The target is a lipocalin-like domain-containing protein from Prevotellaceae.

Target sequence: MKRYAWLIAIGCMLLTLAACDWESSDNGNLDGFWQMTDVDTLATGGHENVKEQALTWSFQGCILEVRQATHKGTPIYIFKFSHEGDVLKTFNPYLNNRDMEDPLVEDVKDIEPFGFSALSQQFKVLKLTGSRLILQSPTLRLTFRKY

Starting minibinder sequence: MIQRIIEAIFQLRQNRHLSRDEKRRFAEALLRIFLRFHRDNGDDFDDDDRKLLIFLYNKIKDLINDPDYFERIRRRR

All structures and binding outcomes here are computed predictions, not measurements.

## Trial 1

Is the starting binder improved by I9R, R13G, F70L and R76Y?

Result: It appears not; predicted binding worsens sharply. No reliable complex emerges. Originally, binder I9 and F70 rest against target F33 and I63, while R13 and R76 form salt bridges with target E65 and D102. Removing both arginines and putting flexible glycine into a helix may contribute.

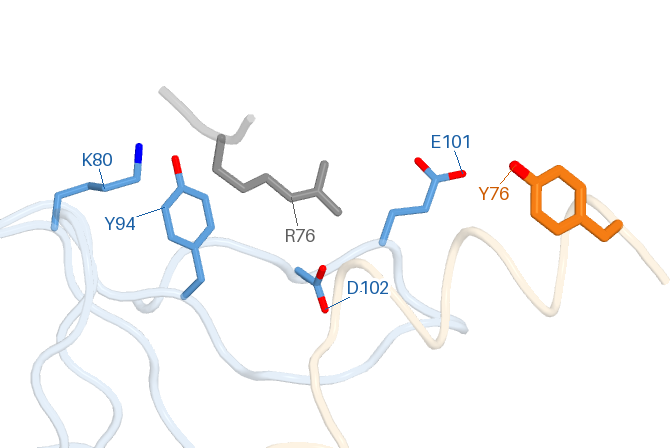
R76Y overlaid on the starting pose near target K80, Y94 and D102, with the old side chain gray, the new orange and target residues blue. Only one of the repeated predictions is pictured each time, with dashes for its possible hydrogen bonds; the description keeps to bonds found in a majority of the models.

## Trial 2

Rank the F10M, K51E, L52V and R77Q variant against the starting binder: which binds more strongly?

Result: The variant is predicted to be stronger and becomes the current lead. Reversing the charge at binder position 51 trades a salt bridge with target E52 for bridges to target K51 and R145, plus a hydrogen bond to Q35. That plausibly helps, though no mutation is tested alone. Binder M10, V52 and Q77 still meet target F33, Y147 and N92, respectively.

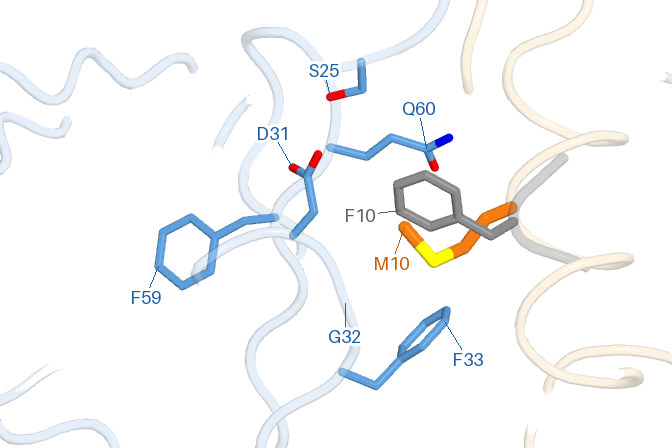
F10M beside target D31, G32, F33 and Q60.

## Trial 3

Does the variant with Q11A, L12F, N15S and R36L lose affinity?

Result: Yes, a large loss is predicted. In the current lead, Q11 and L12 lie against target L17, while N15 and R36 only graze the target. Reshaping the surface facing L17 may spoil the fit, but the variant cannot be placed reliably enough to tell.

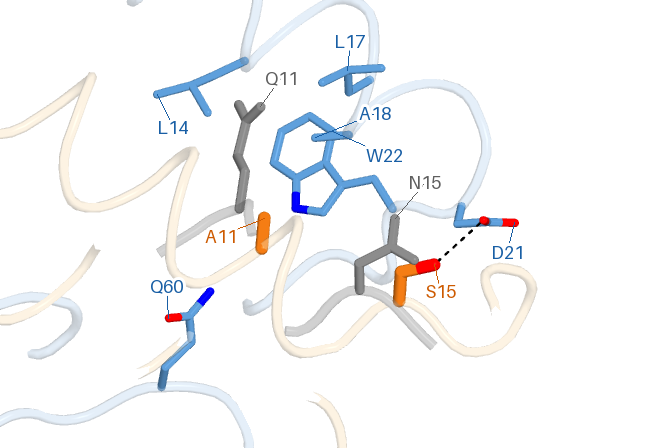
Q11A and N15S near target L14, L17 and W22.

## Trial 4

Would one expect Q14R, L18I, E51W and N58G to weaken the current lead's binding?

Result: Yes, much weaker binding is expected. Binder W51 lies against target Q35 and K51 without glutamate's hydrogen bond or salt bridges, and G58 loses a hydrogen bond to target A69's backbone. Binder R14 still bonds to target Q60, and I18 makes no lasting contact. The binder shifts, perhaps because polar anchors are gone.

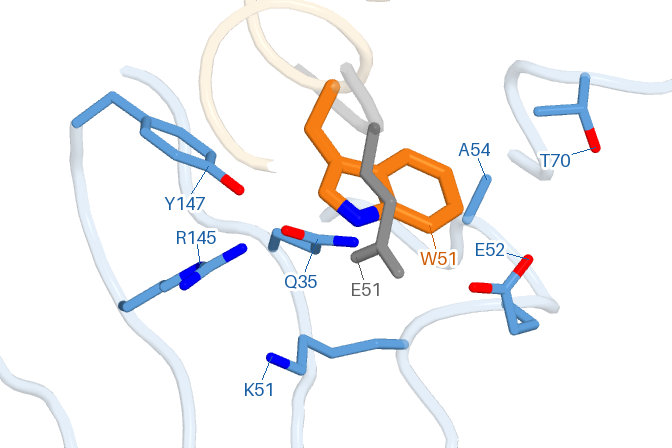
E51W among target Q35, K51, E52 and Y147.

## Trial 5

True or false: F37K, R72Q and Q77R would boost the binder's affinity.

Result: False; predicted affinity falls steeply. The variant finds no convincing placement. Charged lysine probably suits target W6 less than the binder's aromatic F37 does, and glutamine cannot reproduce binder R72's salt bridge to target D102. Q77R simply restores the starting residue.

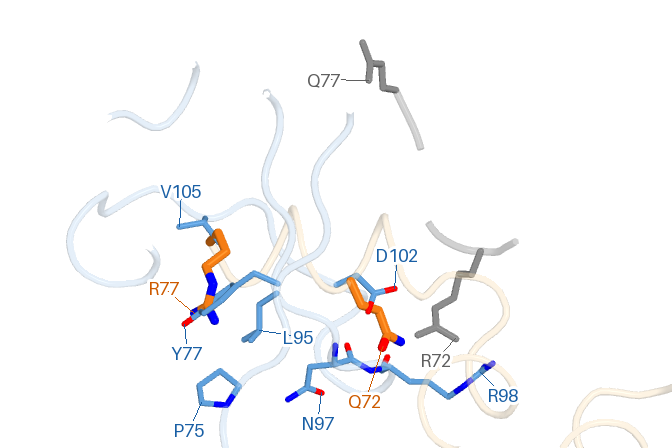
R72Q and Q77R overlaid on the current lead's pose near target L95, R98 and D102.

## Trial 6

Claim: the D40E, F70L and Q77N variant binds about as well as the current lead. True or false?

Result: False; modelled binding is far worse. Binder E40 loses the hydrogen bond to target W6, and N77 bonds to target K80 instead of N92. Binder L70 still touches target Q60 and I63, although binder R13 stops packing against target F33 and Q60. These modest changes do not readily explain so large a drop.

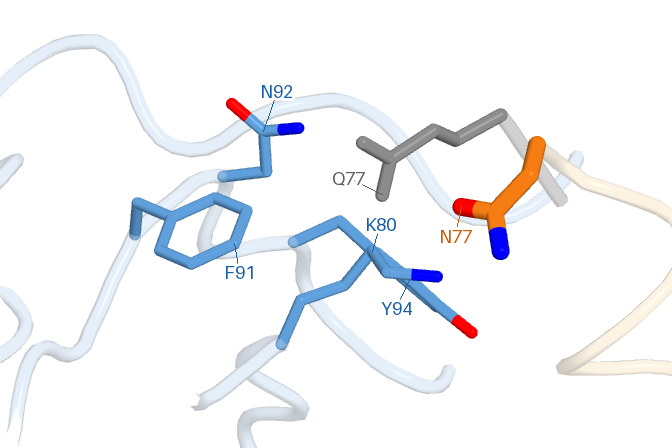
Q77N beside target K80, N92 and Y94.

## Trial 7

Is the binder improved by R4E, L12W, L30R and D48N?

Result: It appears not; computed binding deteriorates greatly. No dependable bound structure results. The current lead's R4, L12 and L30 meet I10, L17 and M13 along a hydrophobic target helix, where a new charge at binder position 30 or extra bulk at 12 may fit poorly. D48N also removes a charge that pairs with target K51.

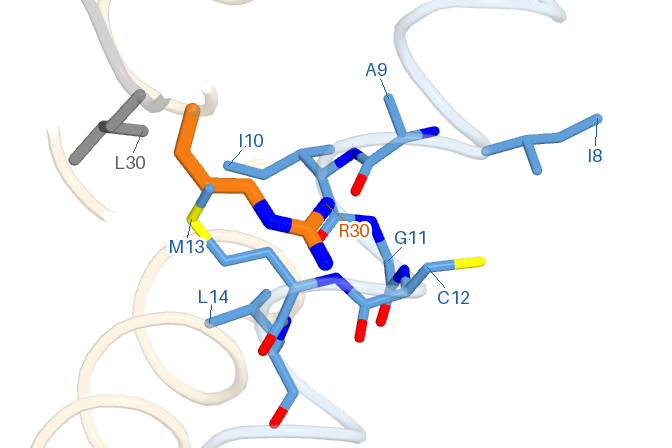
L30R overlaid on the current lead's pose near target I10, M13 and L14.

## Trial 8

Which binds more strongly, the current lead or its E7D, F55W, R72K and R76K variant?

Result: The current lead, by a wide predicted margin. The shorter binder D7 no longer reaches target L14, W55 gives up target T56 and Y147 while meeting R67, and K72 loses the bridge to target D102 while staying near positive R98. Binder K76 keeps its hydrogen bonds. Even conservative mutations, it seems, can together disrupt a fit.

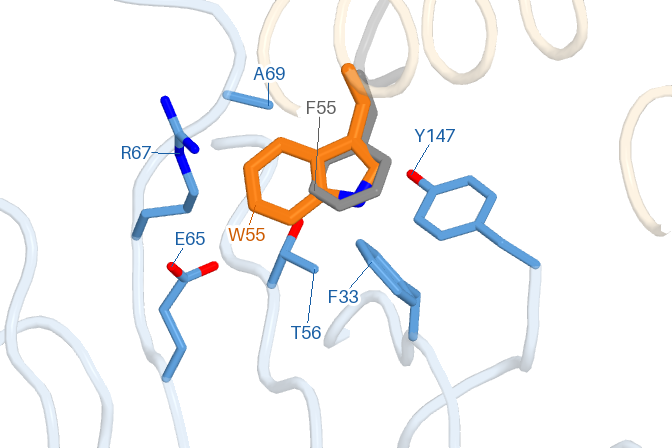
F55W among target F33, T56, R67, A69 and Y147.

## Trial 9

Do Q14S, N58Y and I73F cost the binder affinity?

Result: No, predicted affinity rises, and this variant becomes the current lead. Binder Y58 exchanges a hydrogen bond to target A69 for packing along the target's T70, H71 and K72 loop. Binder F73 adds contact with target N96 and a backbone hydrogen bond to K80, while little S14 still bonds to target Q60. The two rings plausibly cover more surface, though the credit cannot be divided.

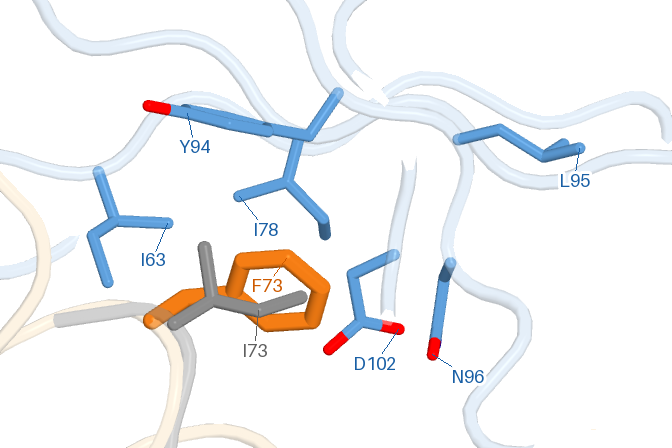
I73F near target I78, Y94, N96 and D102.

## Trial 10

Would one anticipate poorer binding after H17P, L18G, N41Y and I54E?

Result: Yes, far poorer binding is predicted. Binder P17 loses histidine's hydrogen bond to target D21, and G18 has no stable contact. Although binder Y41 and E54 settle against target W6 and T70, the binder moves and its Q3 releases target Y147. Adjacent proline and glycine may reshape the loop after the binder's first helix.

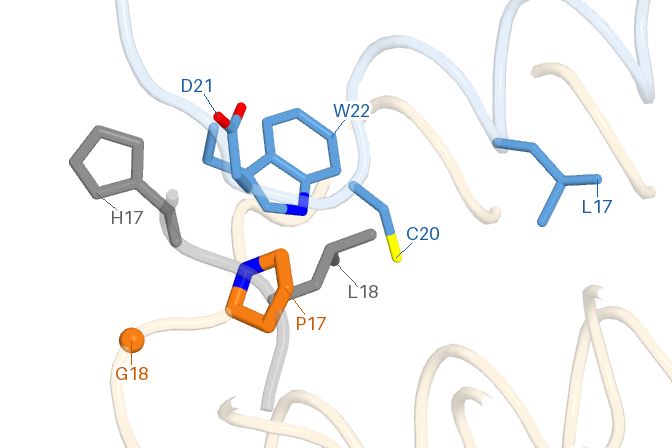
H17P and L18G beside target L17, C20, D21 and W22.

## Trial 11

True or false: R13Q, D44L and N65E would raise affinity.

Result: False; computed affinity stays about level, and the current lead is kept. Binder Q13 retains the hydrogen bond to target Q60 but loses the salt bridge to target E65 and contact with F33, suggesting those are dispensable here. Binder positions 44 and 65 have no persistent target partner before or after.

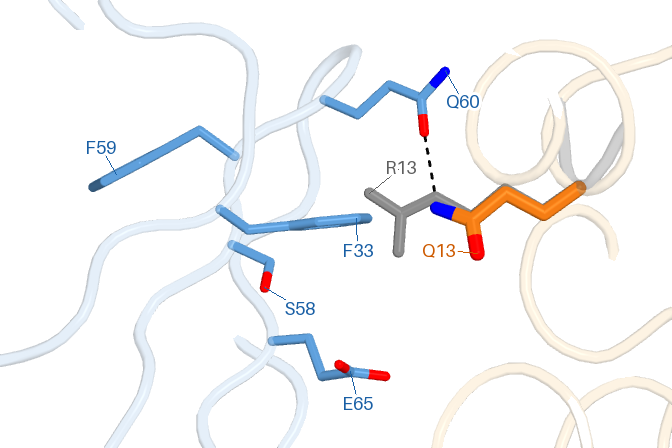
R13Q near target F33, Q60 and E65.

## Trial 12

Claim: E7F, S14Y and R72M leave binding about equal to the current lead's. True or false?

Result: False; the variant is predicted to bind worse. Binder F7 keeps contact with target L14. Binder Y14 spreads over target E23, S24 and S25 but loses the hydrogen bond to Q60, and M72 forfeits its bonds to target N96 and D102. The added packing apparently fails to repay these polar losses.

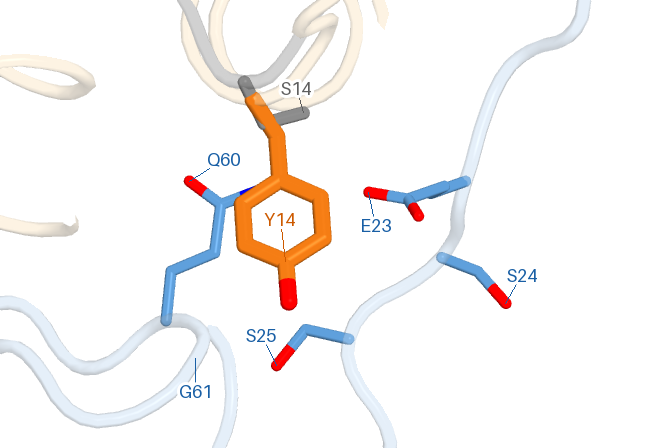
S14Y beside target E23, S24, S25 and Q60.

## Trial 13

Do D40N, N65E and F70W improve the binder?

Result: It appears not; predicted binding hardly changes, so the current lead stays. Binder W70 meets target Q60 and I63 as phenylalanine does, suggesting room for a larger ring. Binder N40 rests against target W6, and the binder's E65 remains unengaged.

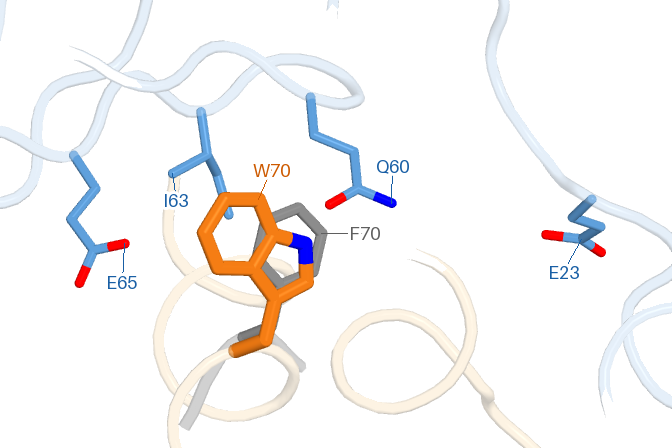
F70W near target Q60, I63 and E65.

## Trial 14

Rank the M10R, R13Q and F37Y variant against the current lead: which binds more strongly?

Result: Neither; they are predicted to be equivalent, and the current lead stands. Binder R10 adds a salt bridge to target D31 and hydrogen bonds to F59 and Q60, while Q13 again loses the bridge to target E65. Binder Y37 keeps a ring against target W6. Extra polar bonds need not pay, perhaps because forming them means giving up water.

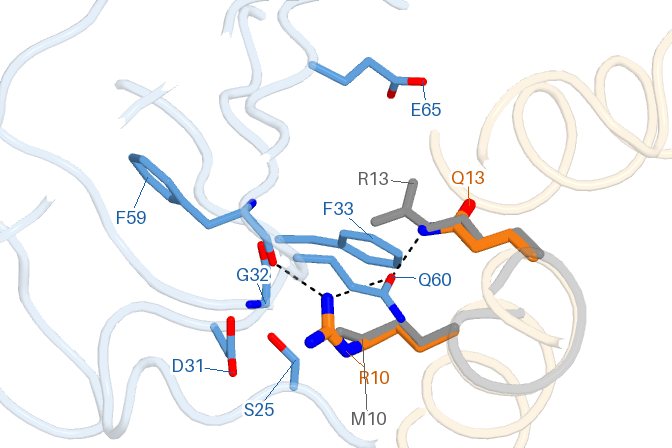
M10R and R13Q among target D31, F33, F59, Q60 and E65.

## Trial 15

Does the R4L, F37Q and Y58D variant lose affinity?

Result: Yes, the modelled loss is large. Its placement is uncertain, so the old contacts are our only guide. Binder R4 touches target I10 and L14, F37 touches target W6, and Y58 covers the target loop around H71. Replacing both rings with smaller polar groups plausibly removes useful packing.

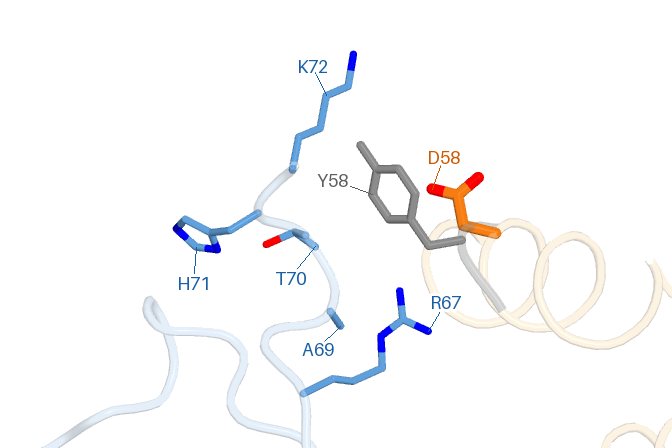
Y58D near target T70, H71 and K72.

## Trial 16

Would one expect the F37M, E51D and I54M variant to bind less well than the current lead?

Result: No, comparable binding is expected, and the current lead is retained. Binder M37 only brushes target W6, while M54 gains contact with target T70. Binder D51 keeps the hydrogen bond to target Q35 but loses both salt bridges. Either those bridges matter less than trial 2 suggests, or new packing compensates.

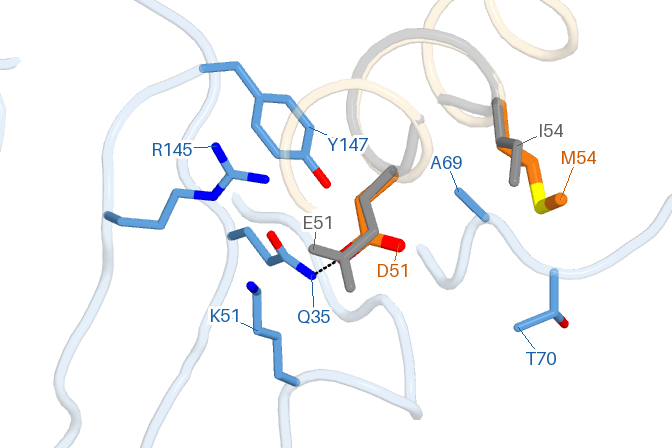
E51D and I54M beside target Q35, K51, T70 and R145.

## What the predictions favor

The best design overall comes from trial 9. It carries F10M, Q14S, K51E, L52V, N58Y, I73F and R77Q, has a confidently modelled interface, and is predicted to bind better than the start.

Final sequence: MIQRIIEAIMQLRSNRHLSRDEKRRFAEALLRIFLRFHRDNGDDFDDDDREVLIFLYYKIKDLINDPDYFERFRRRQ

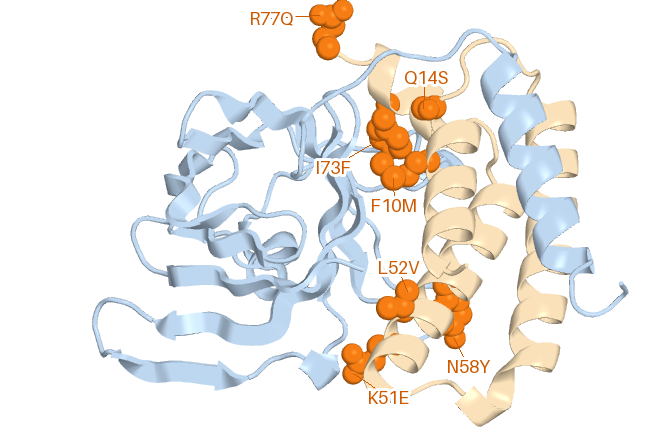
The final complex, with the target pale blue, the binder pale orange and side chains that differ from the start as orange spheres.

Because mutations always come in groups, each positional preference is an inference. Along the target's hydrophobic helix, from W6 to L17, the predictions favor keeping binder L12 and L30, with an aromatic residue or methionine at 37. Elsewhere they favor binder rings: F55 against target F33 and Y147, Y58 along the target's H71 loop, phenylalanine or tryptophan at 70 against target I63, and F73 against target I78 and Y94.

The favored polar residues on the binder are an acid at 51 that bonds to target Q35, serine at 14 and arginine or glutamine at 13 that bond to target Q60, and arginines at 72 and 76 that reach target D102.

The predictions disfavor variants with a charge at binder position 30, lysine or glutamine at 37, bulkier residues at 12 or 14, glycine or aspartate at 58, leucine at 70, or proline and glycine at 17 and 18. Every variant that replaces binder R72, even with lysine, is predicted to bind worse.